The target is a putative cytochrome c oxidase copper chaperone from the Sar group of eukaryotes, and the sequence used may represent only one domain of the protein. The binder is a helical miniprotein of 87 residues.

Target sequence: MGSQASTPASTTLPAEQPGSTSSCSKRVNAAGKRICCVCTETKAARDECILLNGEEKCKNFIDAHNQCLRSEGFDVQ

Starting binder: HLSRAQQIRIVRTLRRNLRALKRRYEDQQIIGLIDELVRMLDRLDRAGGFDAAARIAVARARKAGMSPENKIPAQVIIRAIRARANQ

Co-folded model of the target and the binder:
């Protein structure tokens, strides 16, 4: 006596596309935070110093912002 | 109250400093705004008013729909212009 097998296999297409929003202006860290959205206080201080005094007089502000970005997981100089 | 020579010196200083600031940004909308400001500073020595540059920068940022964190350079530029104009 043959047994009956009647379960038709459905077509299964795993259509997964990885998110591909990689652009230089939208760098994100491993936690998913965008570079433009972290360290905004040190960024404002750096930018104000550069505009008022010139980049060469603002090394401490530039370094402070870069250190903040590094603590947030961004690879900066 | 600034002389024309003082205004031209401030324009040249701000233009140089804006170009240095542009190198810190990768967002093309911010870079484009800075380039517009540089071009406007090039014309400002003939128009004579720093308030025009500040108003255009704010209007451009609002028209582009920029978030507050992307507006920080424009607000910093406006403060710098006002601070030097008040010296």

The site centres on the target's helical stretch from T40 to N53, together with I62 and nearby loop residues such as C36 and E55. Here the hydrophobic I50, L51 and L52 lie among charged side chains, including R46, D47 and E48. The starting binder approaches with its first helix, the loop that follows, and its fourth helix. All structures and outcomes described here are computed, and none has been tested by experiment. Each trial modifies the current lead, initially the starting binder, and is judged against it.

The first trial is L21R, in the binder's first helix, where the leucine rests against the target's D47, I50 and L51. Relative to the current lead, L21R is predicted to give a much poorer binder, and it is dropped. The variant has no reliably modelled placement on the target. Although arginine might in principle pair with D47, the likely difficulty is that a long, charged side chain must fit where leucine covered two hydrophobic residues.

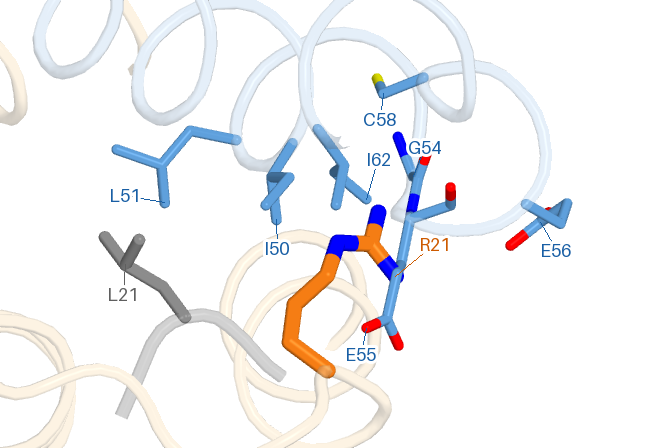
L21R laid onto the earlier design's pose near the target's I50, L51 and E55, with the old side chain in gray, the new one in orange and target residues in blue. Here and below, any dashes link polar atoms that lie close in one sampled model; only those that persist from model to model count as bonds in the text.

The second trial is N17Q+E69L. The binder's N17, in the first helix, lies against the target's I50 and L51 and hydrogen-bonds to their backbone, whereas E69, in the fourth helix, has no steady partner. Engineered into the current lead, the pair is predicted to loosen binding greatly and is discarded. No dependable pose emerges. Glutamine's extra methylene could put the amide out of register with the target backbone, but the two replacements cannot be assessed separately.

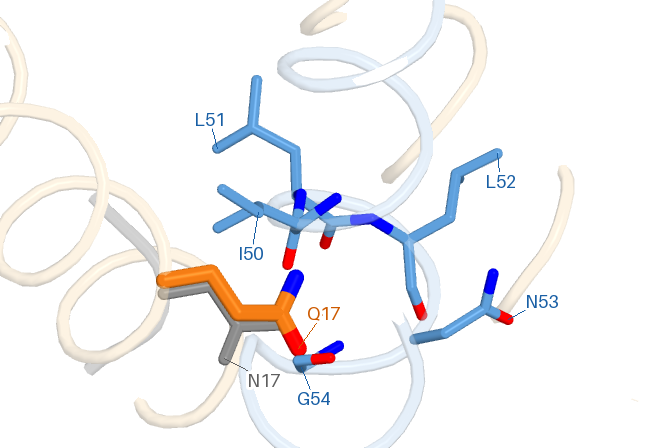
N17Q laid onto the earlier design's pose beside the target's I50, L51 and L52.

The third trial, V76E, replaces a fourth-helix valine that only grazes the target's L51. For binding to the target, V76E is predicted to be inconsequential, and the lead is unchanged. The binder shifts, and the glutamate finds no lasting contact. The valine presumably contributes too little here for its loss to matter.

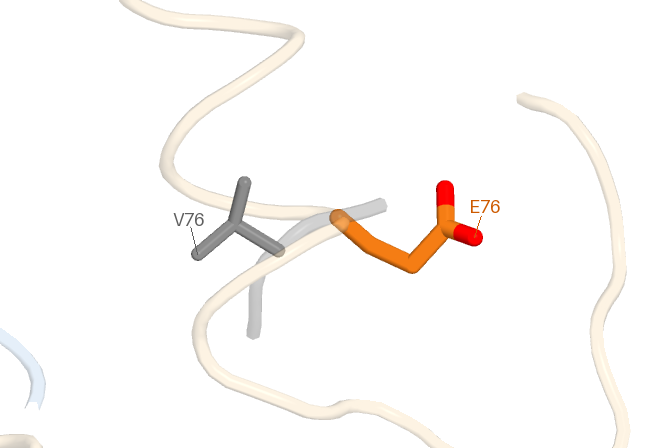
V76E, with the old binder laid onto the new pose and no target residue close enough to be drawn.

The fourth trial is R24A+A80K. R24, in the binder's first helix, lies along the target's R46 and I62 and forms a salt bridge with E55; A80, in the fourth, touches the target's L52. The combination is predicted to make a poorer binder than the current lead and is not kept. A24 merely brushes R46, K80 has no stable partner, and the binder moves so that its I78 and R82 meet the target's E48. These new contacts apparently fail to offset the losses, for which either replacement could be responsible.

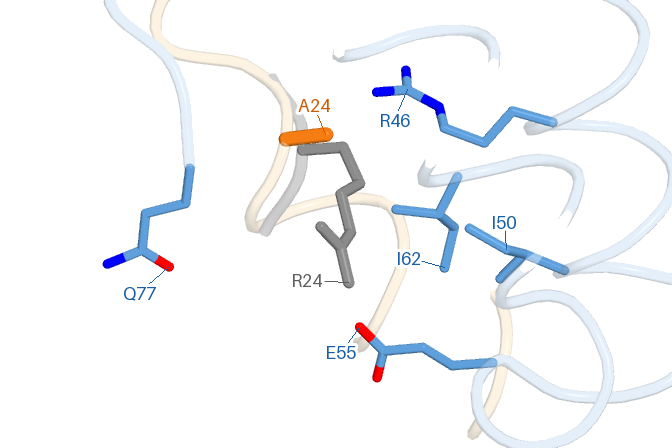
R24A among the target's R46, I50, E55 and I62.

The fifth trial, I72F, concerns a fourth-helix isoleucine with no consistent target contact. Introduced into the current lead, it is predicted to preserve binding, so the lead stands. The phenylalanine also remains unengaged, suggesting that added hydrophobic bulk achieves little without a surface to meet.

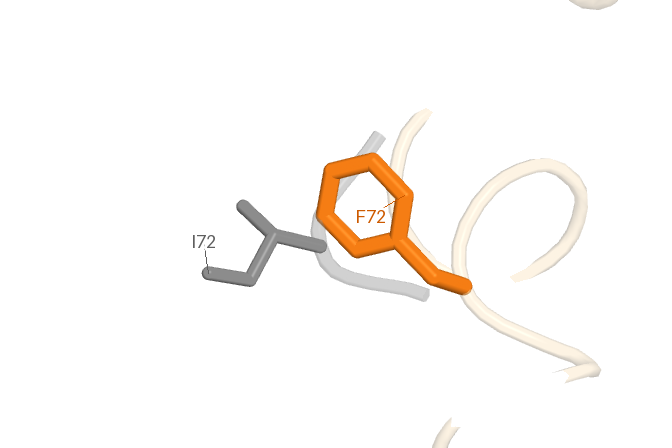
I72F, with the old binder laid onto the new pose and no target residue near enough to show.

The sixth trial, E69I, returns to the binder's unpartnered fourth-helix glutamate. For binding, the replacement is predicted to be harmful, and it is set aside. The pose changes, yet the isoleucine makes no steady contact either, so the contacts do not explain the loss.

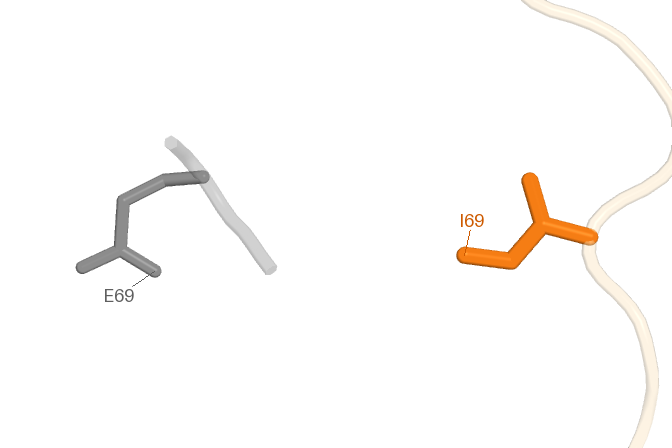
E69I, with the old binder laid onto the new pose and no target residue within drawing distance.

The seventh trial, E69N, puts a neutral amide in place of the same unengaged glutamate. Relative to the current lead, it yields a predicted equivalent and is not adopted. Again the pose shifts without position 69 acquiring a partner. Negative charge therefore seems dispensable here, while the contrast with isoleucine hints at a preference for a polar side chain.

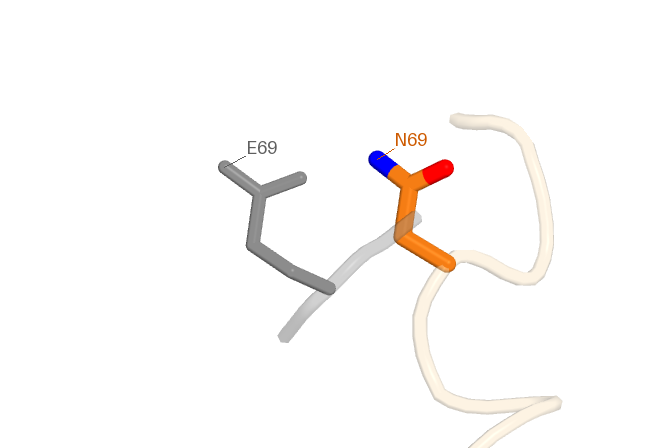
E69N, with the old binder laid onto the new pose and no target residue close enough to appear.

The eighth trial is R84Y, near the end of the binder's fourth helix, where the arginine hydrogen-bonds to the backbone of the target's L52. Engineered into the current lead, R84Y is predicted to tighten binding greatly, and the variant becomes the lead. The tyrosine hydrogen-bonds to the backbone of L51 and lies against L52. Further along the helix, the binder's I72 now meets the target's T40 and K43, and V76 meets A44. Tyrosine probably suits this spot because it combines a hydrogen-bonding group with a ring that can cover leucine, and it may help seat the whole helix.

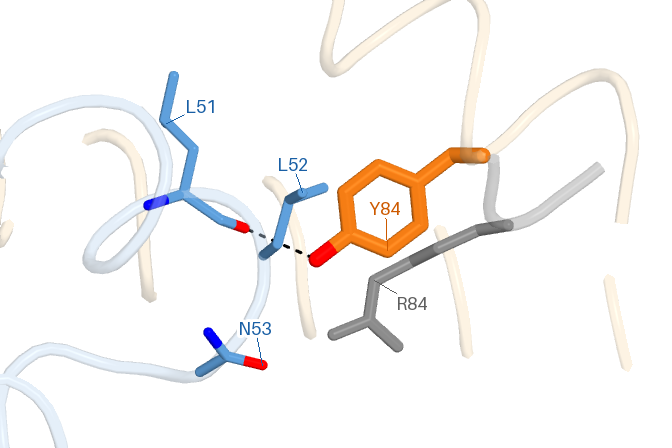
R84Y next to the target's L51, L52 and N53.

The ninth trial, N17D+L21F, alters two first-helix residues that both touch the target's I50 and L51, with N17 also bonding to their backbone and L21 also reaching D47. For binding, the pair is predicted to be severely harmful, and it is abandoned. The complex can no longer be modelled with confidence. Aspartate lacks the amide that donates hydrogen bonds to backbone carbonyls, and phenylalanine may be too bulky for the leucine's place; either could suffice.

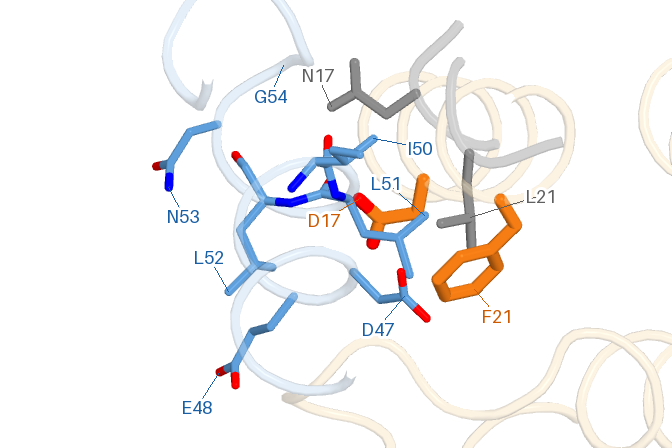
N17D+L21F laid onto the earlier design's pose near the target's D47, I50 and L51.

The tenth trial is L2M+R24Y. The binder's L2, in the N-terminal loop, has no regular target contact, while R24 still touches the target's R46 and I62 and pairs with E55. Relative to the current lead, the variant is predicted to be a better binder, and both replacements are carried forward. M2 stays unengaged. Y24 keeps the contacts with R46 and I62, adds I50, and both lies against and hydrogen-bonds to E55. This broader coverage is a plausible contributor, although the trial does not isolate it from L2M.

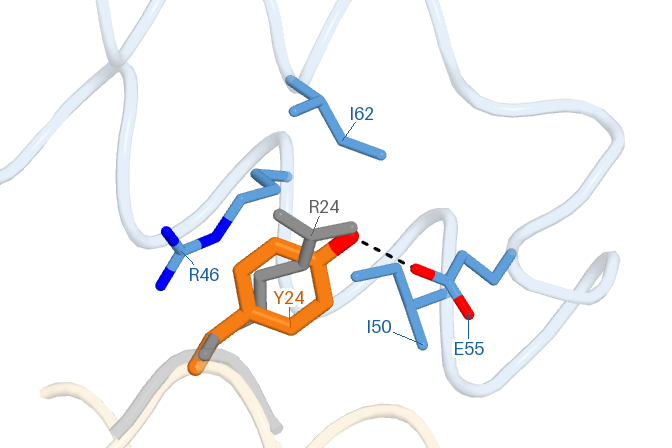
R24Y with the target's R46, I50, E55 and I62.

The eleventh trial, Y25K, lies in the loop after the binder's first helix, where the tyrosine rests on the target's D47 and hydrogen-bonds to it. Built into the current lead, it is predicted to loosen binding and is rejected. Lysine does form a salt bridge with D47, but the pose shifts. The binder's E26 reaches the target's S25, while its E69 loses the target's C36 and its I72 loses T40 and A44. A flexible charged side chain seems to hold the binder's orientation less well than the ring does.

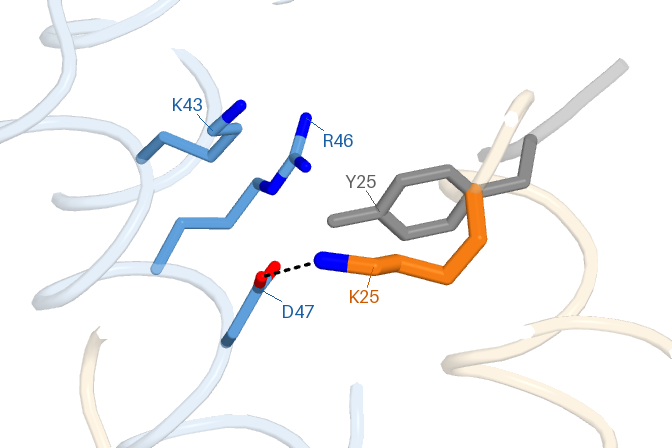
Y25K near the target's K43, R46 and D47.

The twelfth trial, Y24R+Y84E, exchanges two of the binder's tyrosines. Y24 contacts the target's R46, I50, E55 and I62, and Y84 covers L51 and L52 while bonding to the L51 backbone. For binding, the combination is predicted to be very harmful, and the lead keeps both tyrosines. R24 recovers its earlier contacts and the binder's R16 pairs with the target's E56, but E84 has no steady partner. Glutamate can neither cover leucines well nor donate a hydrogen bond, which makes Y84E the likelier cause, though it is not tested alone.

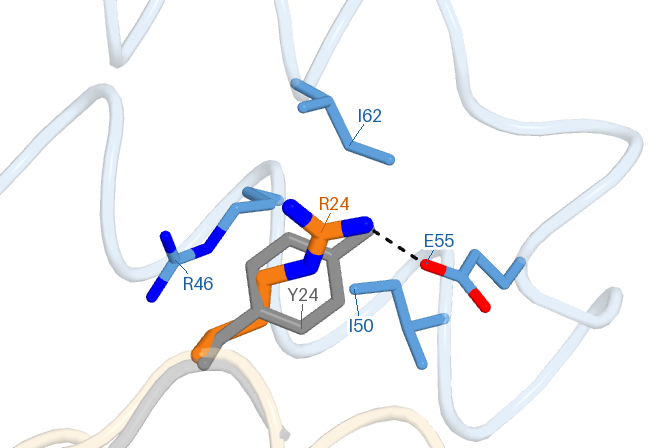
Y24R beside the target's R46, I50, E55 and I62.

The thirteenth trial is A83V, at a fourth-helix alanine that makes only glancing contact with the target's L52. Relative to the current lead, the result is predicted to be an equivalent binder, and alanine is retained. Valine sits more fully against L52, but with Y84 already covering that leucine, the extra contact may add little.

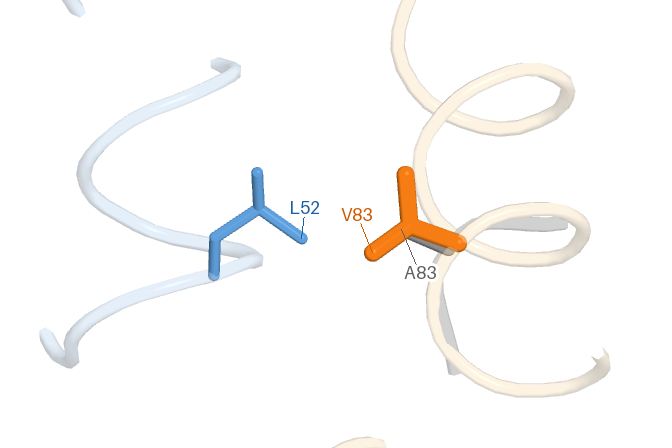
A83V beside the target's L52.

The fourteenth trial, A80Q, replaces a fourth-helix alanine that in the current lead sits against the target's L51. The replacement is predicted to loosen binding and goes no further. Glutamine finds no stable contact, the binder moves, and its E69 and I72 lose their hold on the target's C36, T40 and A44. Together with the earlier variant containing A80K, this suggests that a long polar side chain obstructs the close approach of the helix.

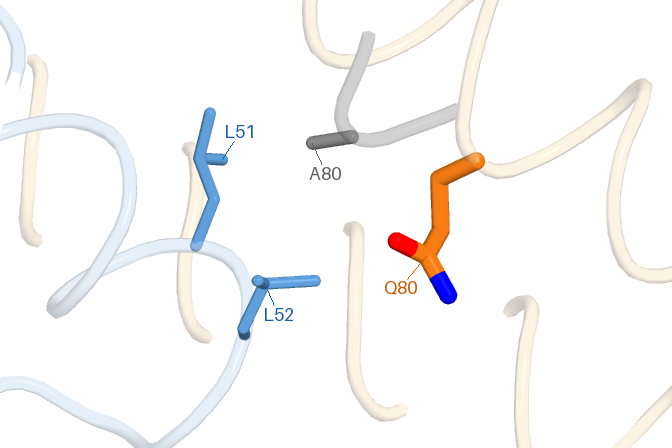
A80Q near the target's L51 and L52.

The fifteenth trial, R55L, falls in the binder's third helix, at an arginine without any steady target contact. For binding, R55L is predicted to be beneficial, and it joins the lead. The leucine likewise has no partner on the target, and the binder's I72 actually loses contact with the target's A44. The contacts thus leave the gain unexplained; an effect on the binder's own fold is possible.

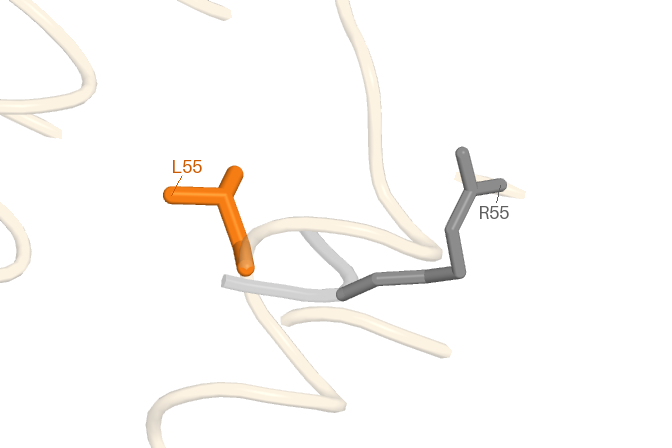
R55L in the binder, with no target residue close enough to be drawn.

The sixteenth trial applies Y24R alone, removing the binder's ring from the target's R46, I50, E55 and I62. Relative to the current lead, this is predicted to give an equivalent binder, so tyrosine stays. Arginine gives up I50 but keeps R46 and I62 and restores the salt bridge with E55. The two side chains appear to be comparable solutions, which cautions against crediting the tenth trial's gain to R24Y and points further to Y84E as the cause of the twelfth trial's loss.

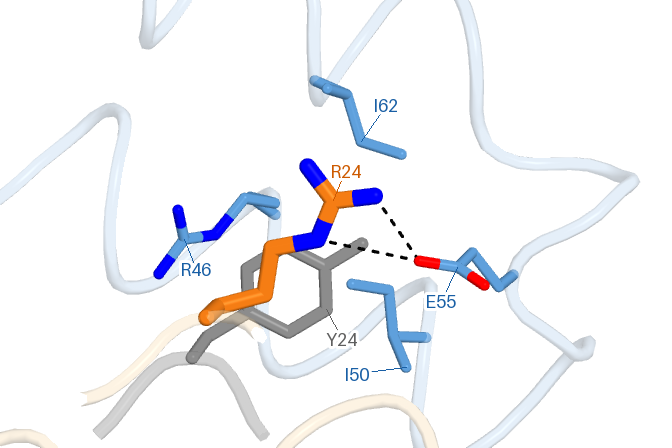
Y24R as a single replacement, with the target's R46, I50, E55 and I62.

The seventeenth trial is V76G, at the fourth-helix valine that now lies against the target's A44, D47 and E48. Engineered into the current lead, V76G is predicted to preserve binding and is not taken up. Glycine only skims L51, and the binder's I72 loses the target's T40. As with V76E, the position proves tolerant, implying that these contacts carry little of the interface.

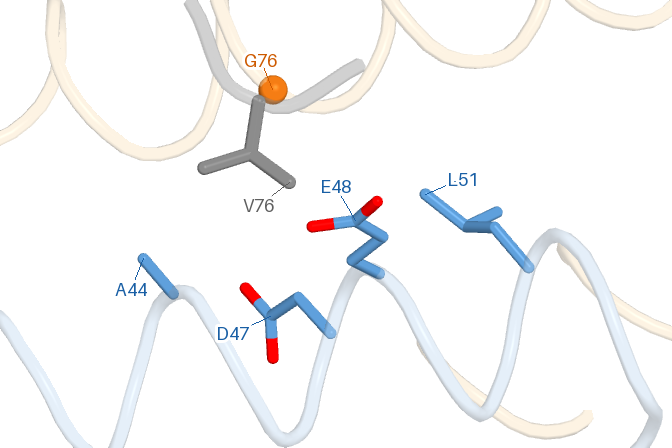
V76G near the target's A44, D47, E48 and L51.

The best design overall is the lead from the fifteenth trial, carrying L2M+R24Y+R55L+R84Y. Its interface is modelled with confidence, and it is predicted to bind far better than the starting binder.

Final binder: HMSRAQQIRIVRTLRRNLRALKRYYEDQQIIGLIDELVRMLDRLDRAGGFDAAALIAVARARKAGMSPENKIPAQVIIRAIRAYANQ

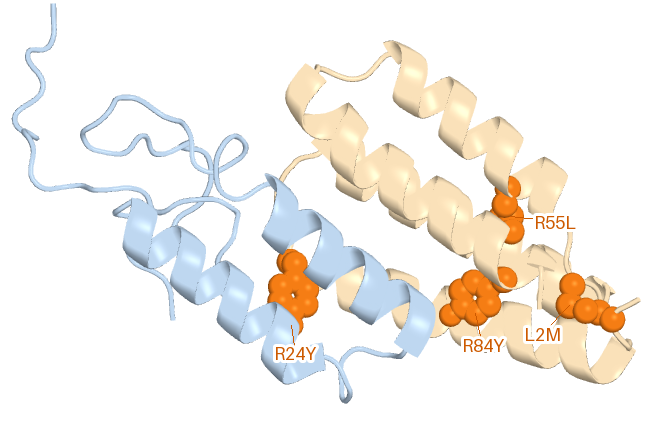
The whole final complex, with the target in pale blue, the binder in pale orange and side chains that differ from the start as orange spheres.

The predictions favor a binder that encloses the target's I50, L51 and L52 with nonpolar surface while hydrogen-bonding to the adjacent backbone. On the binder's first helix, this means leucine at 21, supported by L18, and probably asparagine at 17, although that residue is only ever changed alongside another. On the fourth helix, it means a small side chain at 80 and tyrosine at 84, the clearest single gain. Around this core, the predictions favor tyrosine over lysine at 25, against the target's D47, and accept either tyrosine or arginine at 24 to span the target's R46, E55 and I62. Salt bridges from the binder's R23, E69 and R79 to the target's E55, R34 and E48, respectively, line the modelled interface, though their individual value is not established.

Binder positions 72, 76 and 83 tolerate the replacements tried, while leucine at 55 and a polar residue at 69 are favored for reasons the contacts do not reveal. The predictions argue against charged or long polar side chains at 21 and 80, probably against an acid at 84, and against giving up a well-seated ring at 25 merely to gain a salt bridge.